Ribosome-binding factor A is a small bacterial protein that helps the small ribosomal subunit mature. The target here came from a candidate division Zixibacteria bacterium, and the binder was a nanobody.

Target sequence: MKNFNRTDRVKAQMIRDISEYFDTELADKIKGMVTITYVKLSKDLRYASVYFSYLGEEVNRESVYSFMDRHKNNVRAYLGKVMKIRHIPEIIFKFDPSIEEGIRIEQLLHEINNDKRE

Starting nanobody: QVQLQESGGGLVQAGGSLRLSCAASGTILPIPLMGWYRQAPGKQREWVAGIKITGRAYYADFVKGRFTISRDNAKNTVFLQMNSLKPEDTAVYYCNRGGGPDYRSRDPWGKGTQVTVSS

Computed backbone of the complex, before any changes:
Amino acid sequence: MKNFNRTDRVKAQMIRDISEYFDTELADKIKGMVTITYVKLSKDLRYASVYFSYLGEEVNRESVYSFMDRHKNNVRAYLGKVMKIRHIPEIIFKFDPSIEEGIRIEQLLHEINNDKRE
Amino acid sequence: QVQLQESGGGLVQAGGSLRLSCAASGTILPIPLMGWYRQAPGKQREWVAGIKITGRAYYADFVKGRFTISRDNAKNTVFLQMNSLKPEDTAVYYCNRGGGPDYRSRDPWGKGTQVTVSS
Repeated sequence: MKNFNRTDRVKAQMIRDISEYFDTELADKIKGMVTITYVKLSKDLRYASVYFSYLGEEVNRESVYSFMDRHKNNVRAYLGKVMKIRHIPEIIFKFDPSIEEGIRIEQLLHEINNDKRE
Repeated sequence: QVQLQESGGGLVQAGGSLRLSCAASGTILPIPLMGWYRQAPGKQREWVAGIKITGRAYYADFVKGRFTISRDNAKNTVFLQMNSLKPEDTAVYYCNRGGGPDYRSRDPWGKGTQVTVSS
């Protein structure tokens, strides 16, 4: 039976809190919907790749990234208010890697290997 | 592979109603974000509505309360209830799950379902 560790709890909490931020603080500003699908933390926990899906009026990739990038520091500040961890990772927004299925497979393999090491 | 299949289109008179369905297959995991686009002949595809796994929904401004999006998470199916239909709602309606950059080209668009509203 796989047990959640601290890293998995941080990832899950980030998904919930970042999603809430977009649903409340940014709801009227984003012309569409954003959902956070998963989070990849760096080994030193200083950086978080936050993967998202978008459905909405904006069809230009760079415009969506620009919007997300403009708000990354506000997202990080929000997480500082609602999460009880010592350091909030730097945020890097990336589109959901459905086309990049290899990233998801690697993430699952890393989780399996980490479980075996413990 | 996730596959999306649209259905429920048809011919109706102005003021009528239709209910579109989008069934997802190829995964047992709930799809976090699903929604509808539409494309009239000679026009660009435009977003209509989206819904999260939580049931939270957003609509394009032109909908003005005429359409309601909903979902059945157990079946990975999304519905679009379209009321008070107007001739300008005539289009092929496409389902999509919002993938990545240029999401219209990353997840192949299905054939869609034709909605035709006559005056």

The site centred on target strands carrying M33, T35, S53, Y54, L55 and F95, bordered by helical residues such as D23, A27 and R61. Numbering runs sequentially along each chain, without an antibody scheme. All structures and effects on binding came from a computer model's assessment of the interface, and none was measured.

In the starting complex, L33 of the nanobody's CDR1 lay on the strands, and framework residues Y37 and W47 packed against target L55. From CDR2, K52 and R56 formed salt bridges with target D23, while P101 of CDR3 met target R61 and F95. Each variant was compared with the parent, meaning the best design up to that point.

Y58A+G98L was predicted to bind much more weakly. Binder Y58 had packed against target A27 and M33, and the backbone of binder G98 had hydrogen-bonded to target S53. The variant could not be placed reliably, so either losing the ring or crowding the glycine's position might have been responsible.

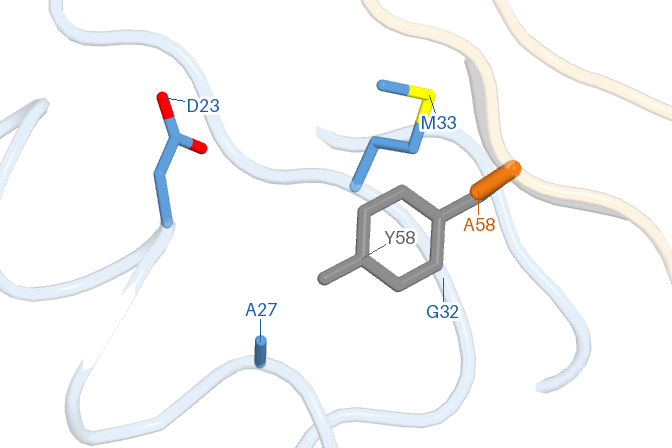
Y58A on the parent's pose near target D23, A27, G32 and M33, with the old side chain gray, the new one orange and target residues blue. Throughout, dashed lines are the polar contacts of just the one model drawn; the description keeps to bonds found in a majority of the models.

The calculation strongly disfavored L33T+D102Y. The leucine had covered target M33, T35, S53, Y54 and L55, whereas binder D102 only grazed target V59 and R61. Threonine offers less nonpolar surface than leucine, but without a trustworthy pose neither substitution could be singled out.

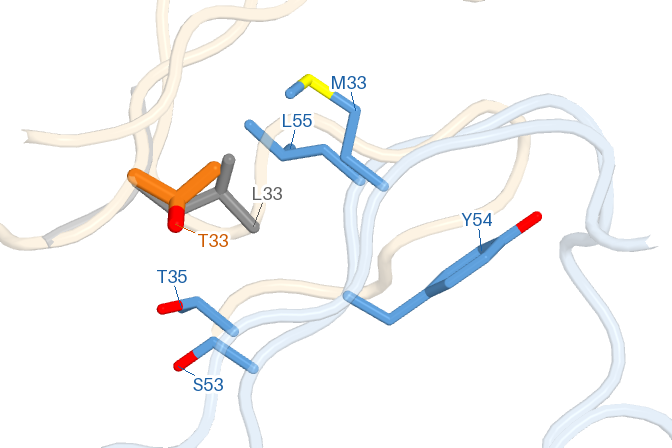
L33T on the parent's pose, with target M33, T35, S53, Y54 and L55.

R56Y+G100T was expected to reduce affinity. A neutral tyrosine could not reproduce the arginine's salt bridge to target D23, and threonine added a polar branch where glycine had brushed target F95. The binding geometry was uncertain, leaving both explanations open.

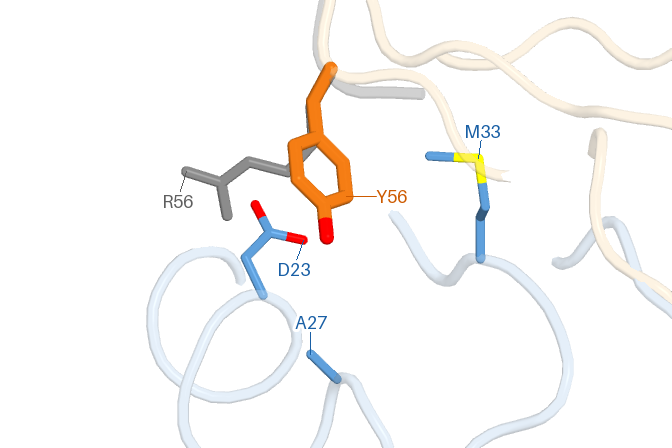
R56Y on the parent's pose, beside target D23, A27 and M33.

L33G+G50D was predicted to be very harmful and gave no dependable complex. It removed the side chain lying on the target strands and introduced a carboxylate at a position close to target M33. Burying charge beside a nonpolar group is usually costly, which may have contributed.

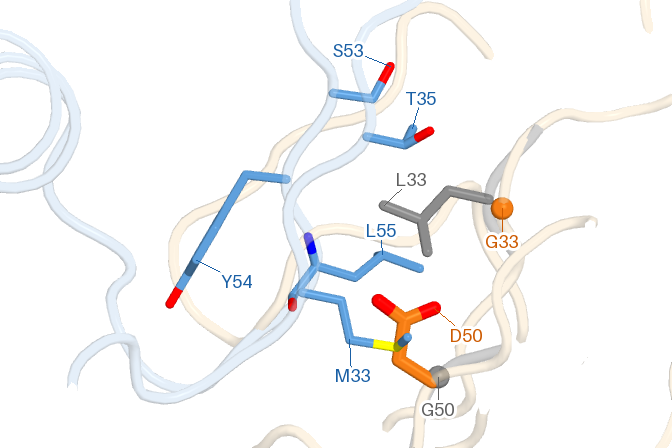
L33G+G50D on the parent's pose, facing target M33, T35, S53, Y54 and L55.

For G35K+R97L, predicted binding was about unchanged, and the parent was kept. Both original residues had been marginal neighbors of target L55, and neither replacement made a consistent contact. The nanobody adopted a different pose, so the tie did not show that the original interface could accommodate them.

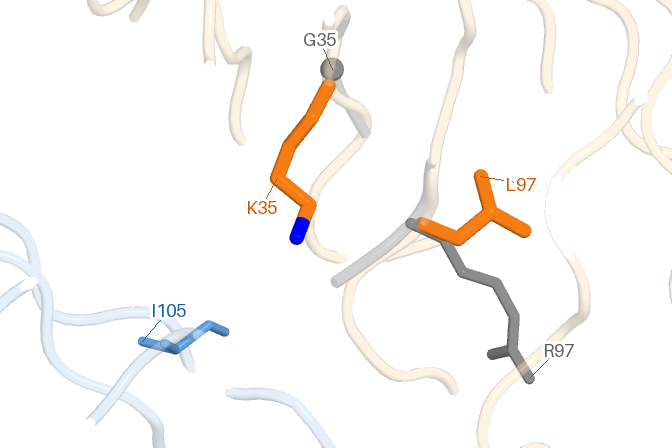
G35K+R97L near target I105, with the old binder laid onto the new pose.

L33F+R97W was predicted to be harmless but offered no gain. In another rearranged pose, the phenylalanine kept contact with target M33 and otherwise turned to target I99, I103 and L108, a hydrophobic group suited to its ring. The tryptophan found no lasting partner.

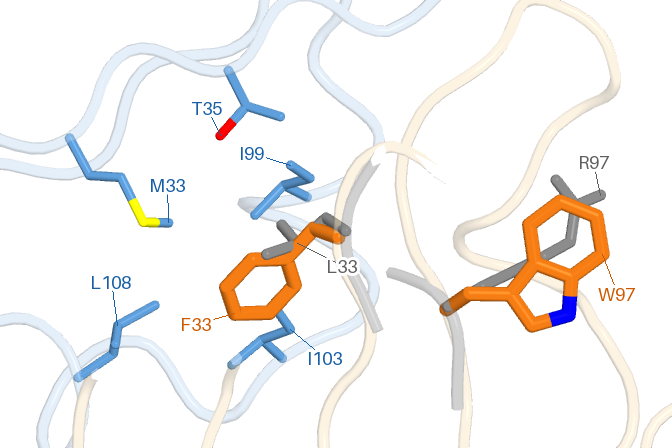
L33F+R97W with target M33, T35, I99, I103 and L108, the old binder laid onto the new pose.

The calculation was indifferent to D102Y+R104Y. Both charged residues had sat lightly near target V59; afterward, binder Y104 packed against target L55 while Y102 made no regular contact. A backbone hydrogen bond from binder G99 to target Y54 appeared as that from binder G98 to target S53 disappeared, perhaps an even trade. The parent stayed.

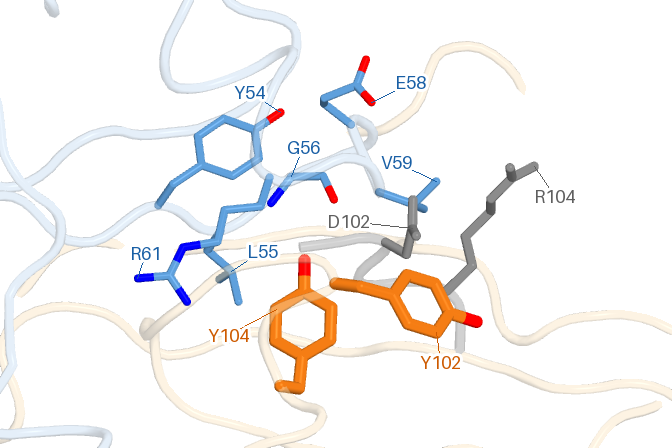
D102Y+R104Y beside target Y54, L55, G56, V59 and R61.

A large loss of affinity was expected for L33K+I51F. Lysine brought a charge to the largely uncharged patch that leucine had covered. Binder I51 had hardly reached target M33, and a ring there might have disturbed the nanobody's own packing. No reliable pose was available to test either idea.

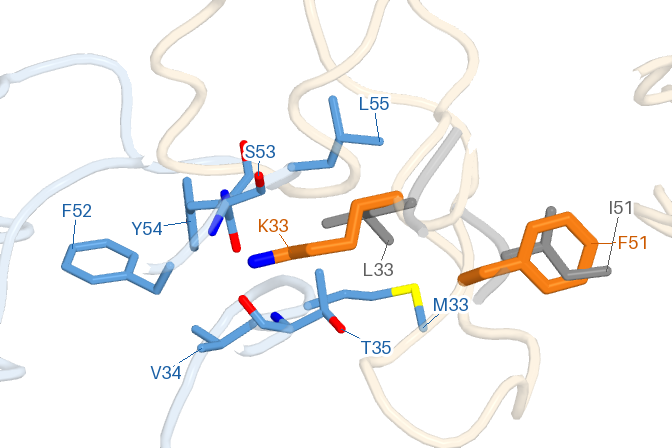
L33K+I51F on the parent's pose, opposite target M33, T35, S53, Y54 and L55.

G100I+P101L was predicted to bind more tightly and became the parent. Where glycine had only skimmed target F95, isoleucine packed against target Y54, R61, V64 and F95. Binder residue 101 gave up target R61 and F95 for V59, and the pose shifted, losing the hydrogen bond from binder G98 to target S53. Filling a mostly hydrophobic patch plausibly outweighed that loss, although the two substitutions were not separated.

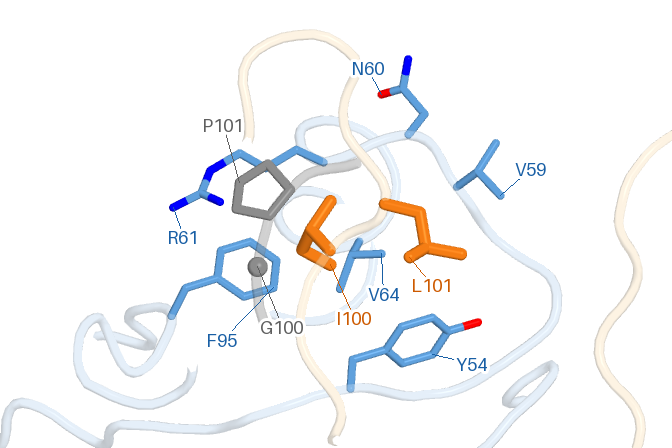
G100I+P101L with target Y54, V59, R61, V64 and F95, the old binder laid onto the new pose.

Against this parent, G35Q+D102Y was strongly disfavored by the calculation. The original residues had only fringe contacts, with target L55 and R61 respectively, and the variant had no convincing pose. Those contacts did not explain so large a drop.

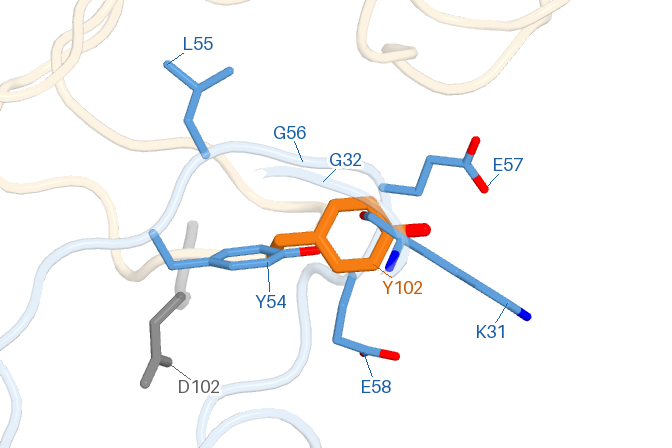
D102Y on the parent's pose, with target K31, G32, Y54, L55, G56 and E57.

K52T+I100F was predicted to weaken binding greatly. Binder K52 had paired with target D23, hydrogen-bonded to the backbone of target V34 and packed along target M33 and T35. Threonine lacks the reach and charge to do all this, and phenylalanine may have fitted the isoleucine's place poorly. The model could not settle on a complex.

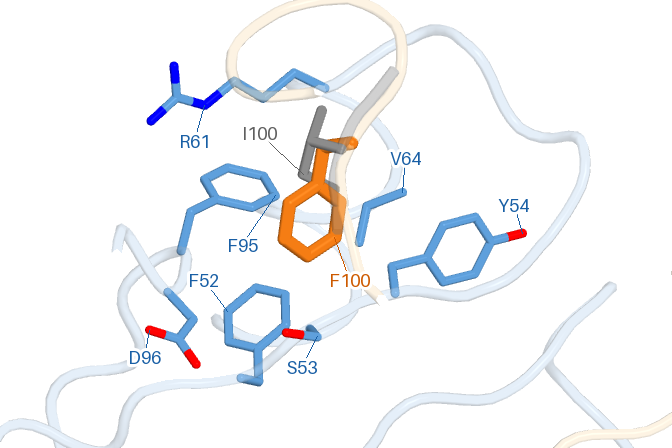
I100F among target S53, Y54, R61, V64 and F95.

R56Y+I100L was also expected to reduce affinity sharply, with no secure pose. It removed the charge that binder R56 presented to target D23 and moved the branch point of the side chain lying against target Y54 and F95. Since R56Y had already appeared in a disfavored variant, leucine could not be blamed alone.

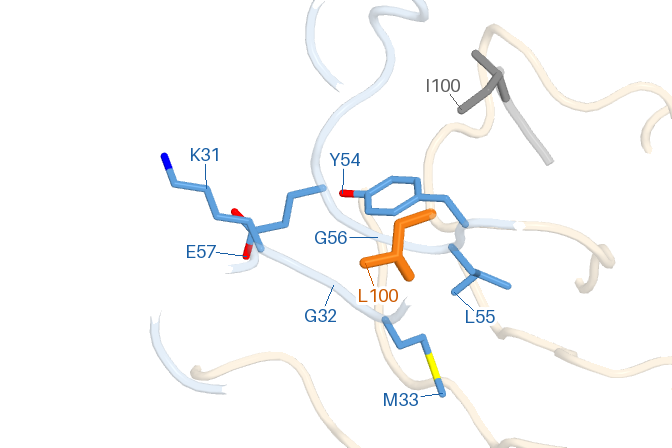
I100L on the parent's pose, with target G32, M33, Y54, L55, G56 and E57.

P32R+L101K was predicted to be highly harmful. The proline had rested on target T37 and the leucine on target V59, and both nonpolar residues became long, positively charged ones. Repulsion between the lysine and nearby target R61 was conceivable, but the pose was too uncertain to tell.

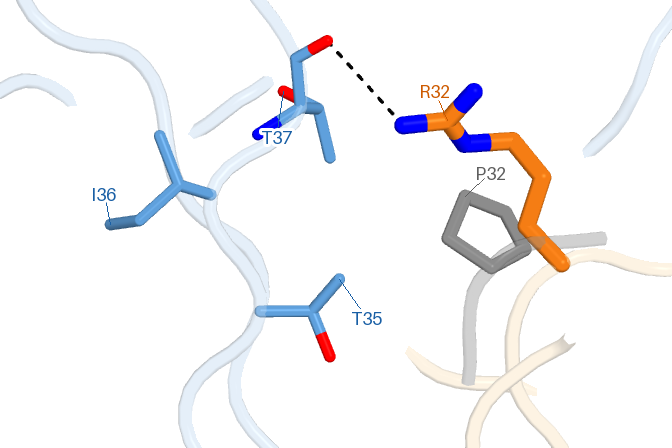
P32R next to target T35, I36 and T37.

Weaker binding was predicted for G99V+I100G. Valine made only glancing contacts, little more than glycine had, while removing the isoleucine gave up its packing on target Y54, R61, V64 and F95. As the pose shifted, binder P32 left target T37 and binder R97 lost a salt bridge to target E100. Bulk at binder position 99 apparently could not replace bulk at 100.

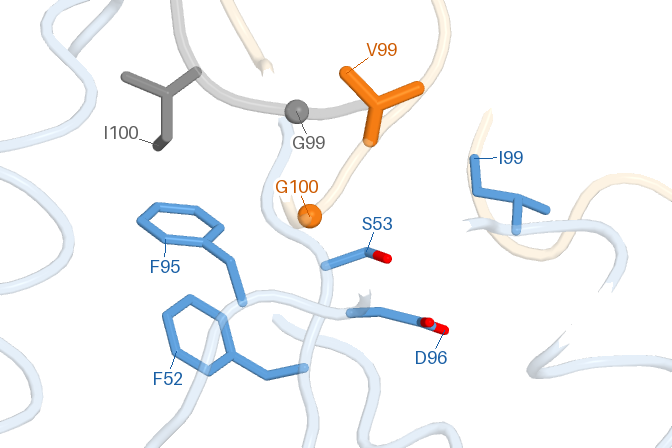
G99V+I100G with target F52, S53, F95, D96 and I99, the old binder laid onto the new pose.

The calculation heavily disfavored G98F+I100Y and produced no credible arrangement. Binder G98 had lain near target Y54, L55, I99 and E100, with binder I100 already filling the neighboring patch. Two aromatic rings may have been too much for this stretch of CDR3.

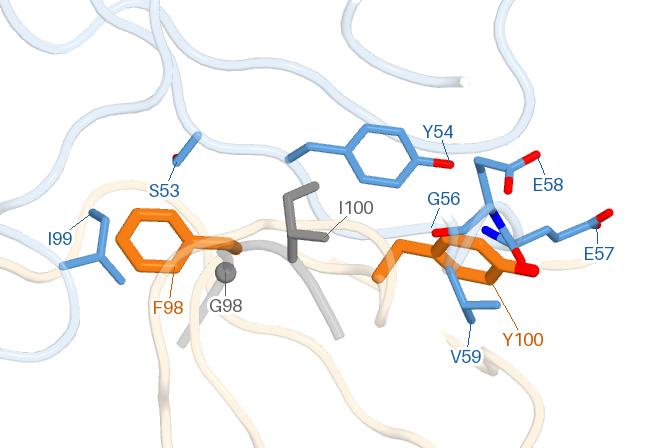
G98F+I100Y on the parent's pose, with target S53, Y54, G56, V59 and I99.

Y58R+L101P was expected to enhance affinity and was carried forward. The tyrosine had hydrogen-bonded to target D23 and packed on target M33. Arginine kept the M33 contact, packed on target A27 and hydrogen-bonded to the backbones of target A27 and G32, a role suited to its long stem and multiple donors. The restored proline made no persistent contact, and binder I100 gained target N60 as binder R97 lost its salt bridge. The leucine at 101 thus seemed dispensable.

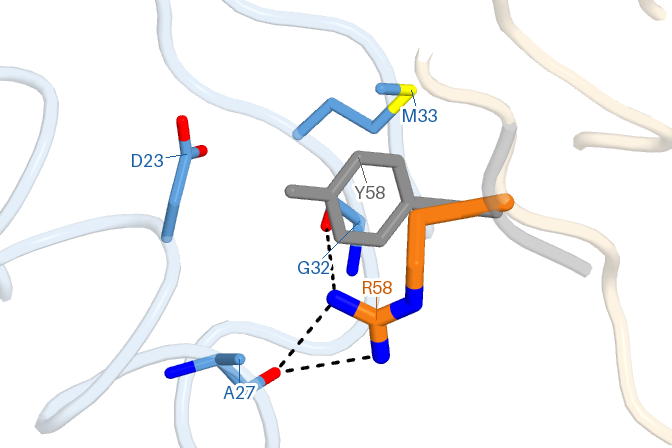
Y58R beside target D23, A27, G32 and M33.

R56K+Y103I left predicted affinity essentially unchanged and was not adopted. Lysine still lay against target D23 but no longer formed the salt bridge, and binder position 103 engaged the target with neither side chain. That particular bridge appeared nonessential, though a nearby positive charge may still have mattered.

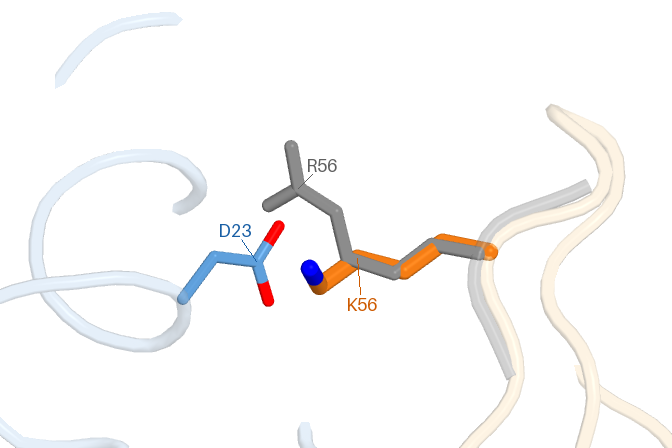
R56K next to target D23.

P32K+L33S was predicted to be helpful and became the parent. Lysine replaced proline's packing on target T37 with a hydrogen bond to that residue's backbone. Serine surrendered leucine's contacts with target M33, Y54 and L55, but stayed against target T35 and hydrogen-bonded to both T35 and S53. Binder N96 lost its contact with target L55, and binder R97 its hydrogen bond to target I99. Matching the target's hydroxyls may have compensated, yet threonine had fared badly with another partner and parent, so the gain belonged to the pair.

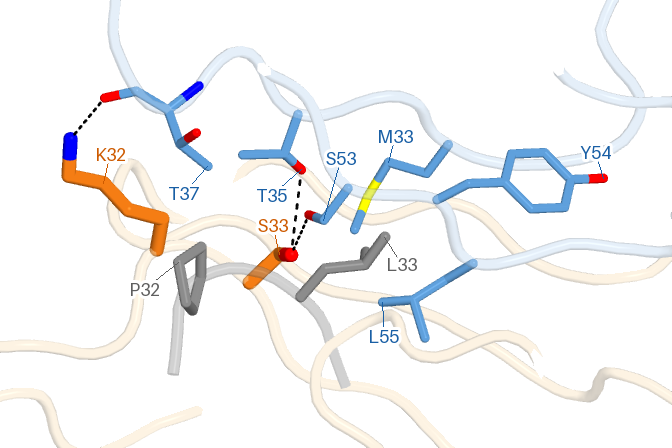
P32K+L33S with target M33, T35, T37, S53, Y54 and L55.

S33I+D102Y was predicted to bind more weakly. Isoleucine packed on target M33, T35 and L55 but could not make serine's hydrogen bonds. The tyrosine settled against target R61, while binder I100 lost target N60 and R61. Gains elsewhere, including a salt bridge from binder R56 to target E20, apparently did not offset these losses.

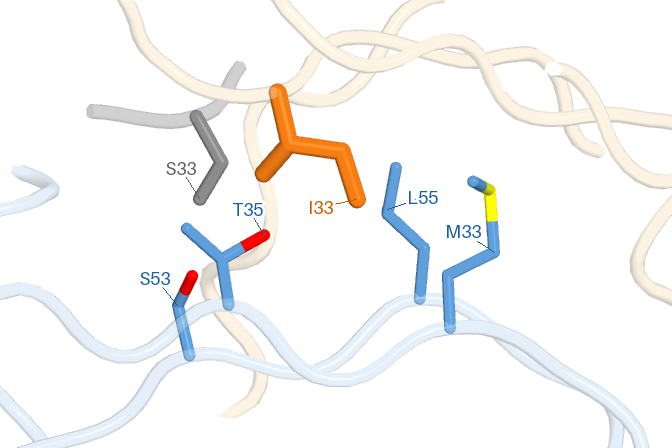
S33I facing target M33, T35, S53 and L55.

The best design overall carried P32K+L33S+Y58R+G100I. It had a confidently modelled interface and was predicted to bind far more tightly than the starting nanobody.

Final sequence: QVQLQESGGGLVQAGGSLRLSCAASGTILPIKSMGWYRQAPGKQREWVAGIKITGRARYADFVKGRFTISRDNAKNTVFLQMNSLKPEDTAVYYCNRGGIPDYRSRDPWGKGTQVTVSS

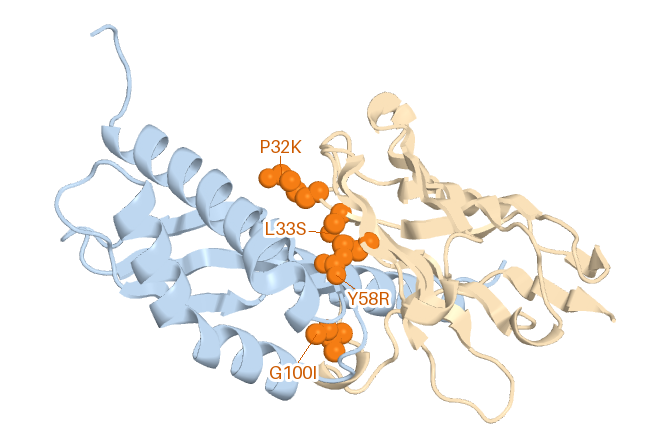
The final complex, with the target pale blue, the binder pale orange and side chains that differ from the start shown as orange spheres.

For this target, the predictions favored a binder combining hydrophobic packing with well-placed hydrogen bonds. They favored isoleucine at binder position 100 against target Y54, R61 and F95, with the unvaried framework residues Y37 and W47 covering target L55. In CDR1, they favored lysine at 32 together with serine at 33, meeting the backbone of target T37 and the hydroxyls of target T35 and S53. In CDR2, they favored long, positive side chains: K52 and either arginine or lysine at 56 near target D23, and R58 reaching the backbone of target A27 and G32.

The calculation disfavored variants with bulky residues at binder position 98, glycine or aromatic rings in place of I100, threonine at 52, tyrosine at 56 or an acid at 50. Tyrosine at 102 never featured in a predicted gain. Because every substitution was tested with a partner, these preferences are best treated as leads for single-substitution tests.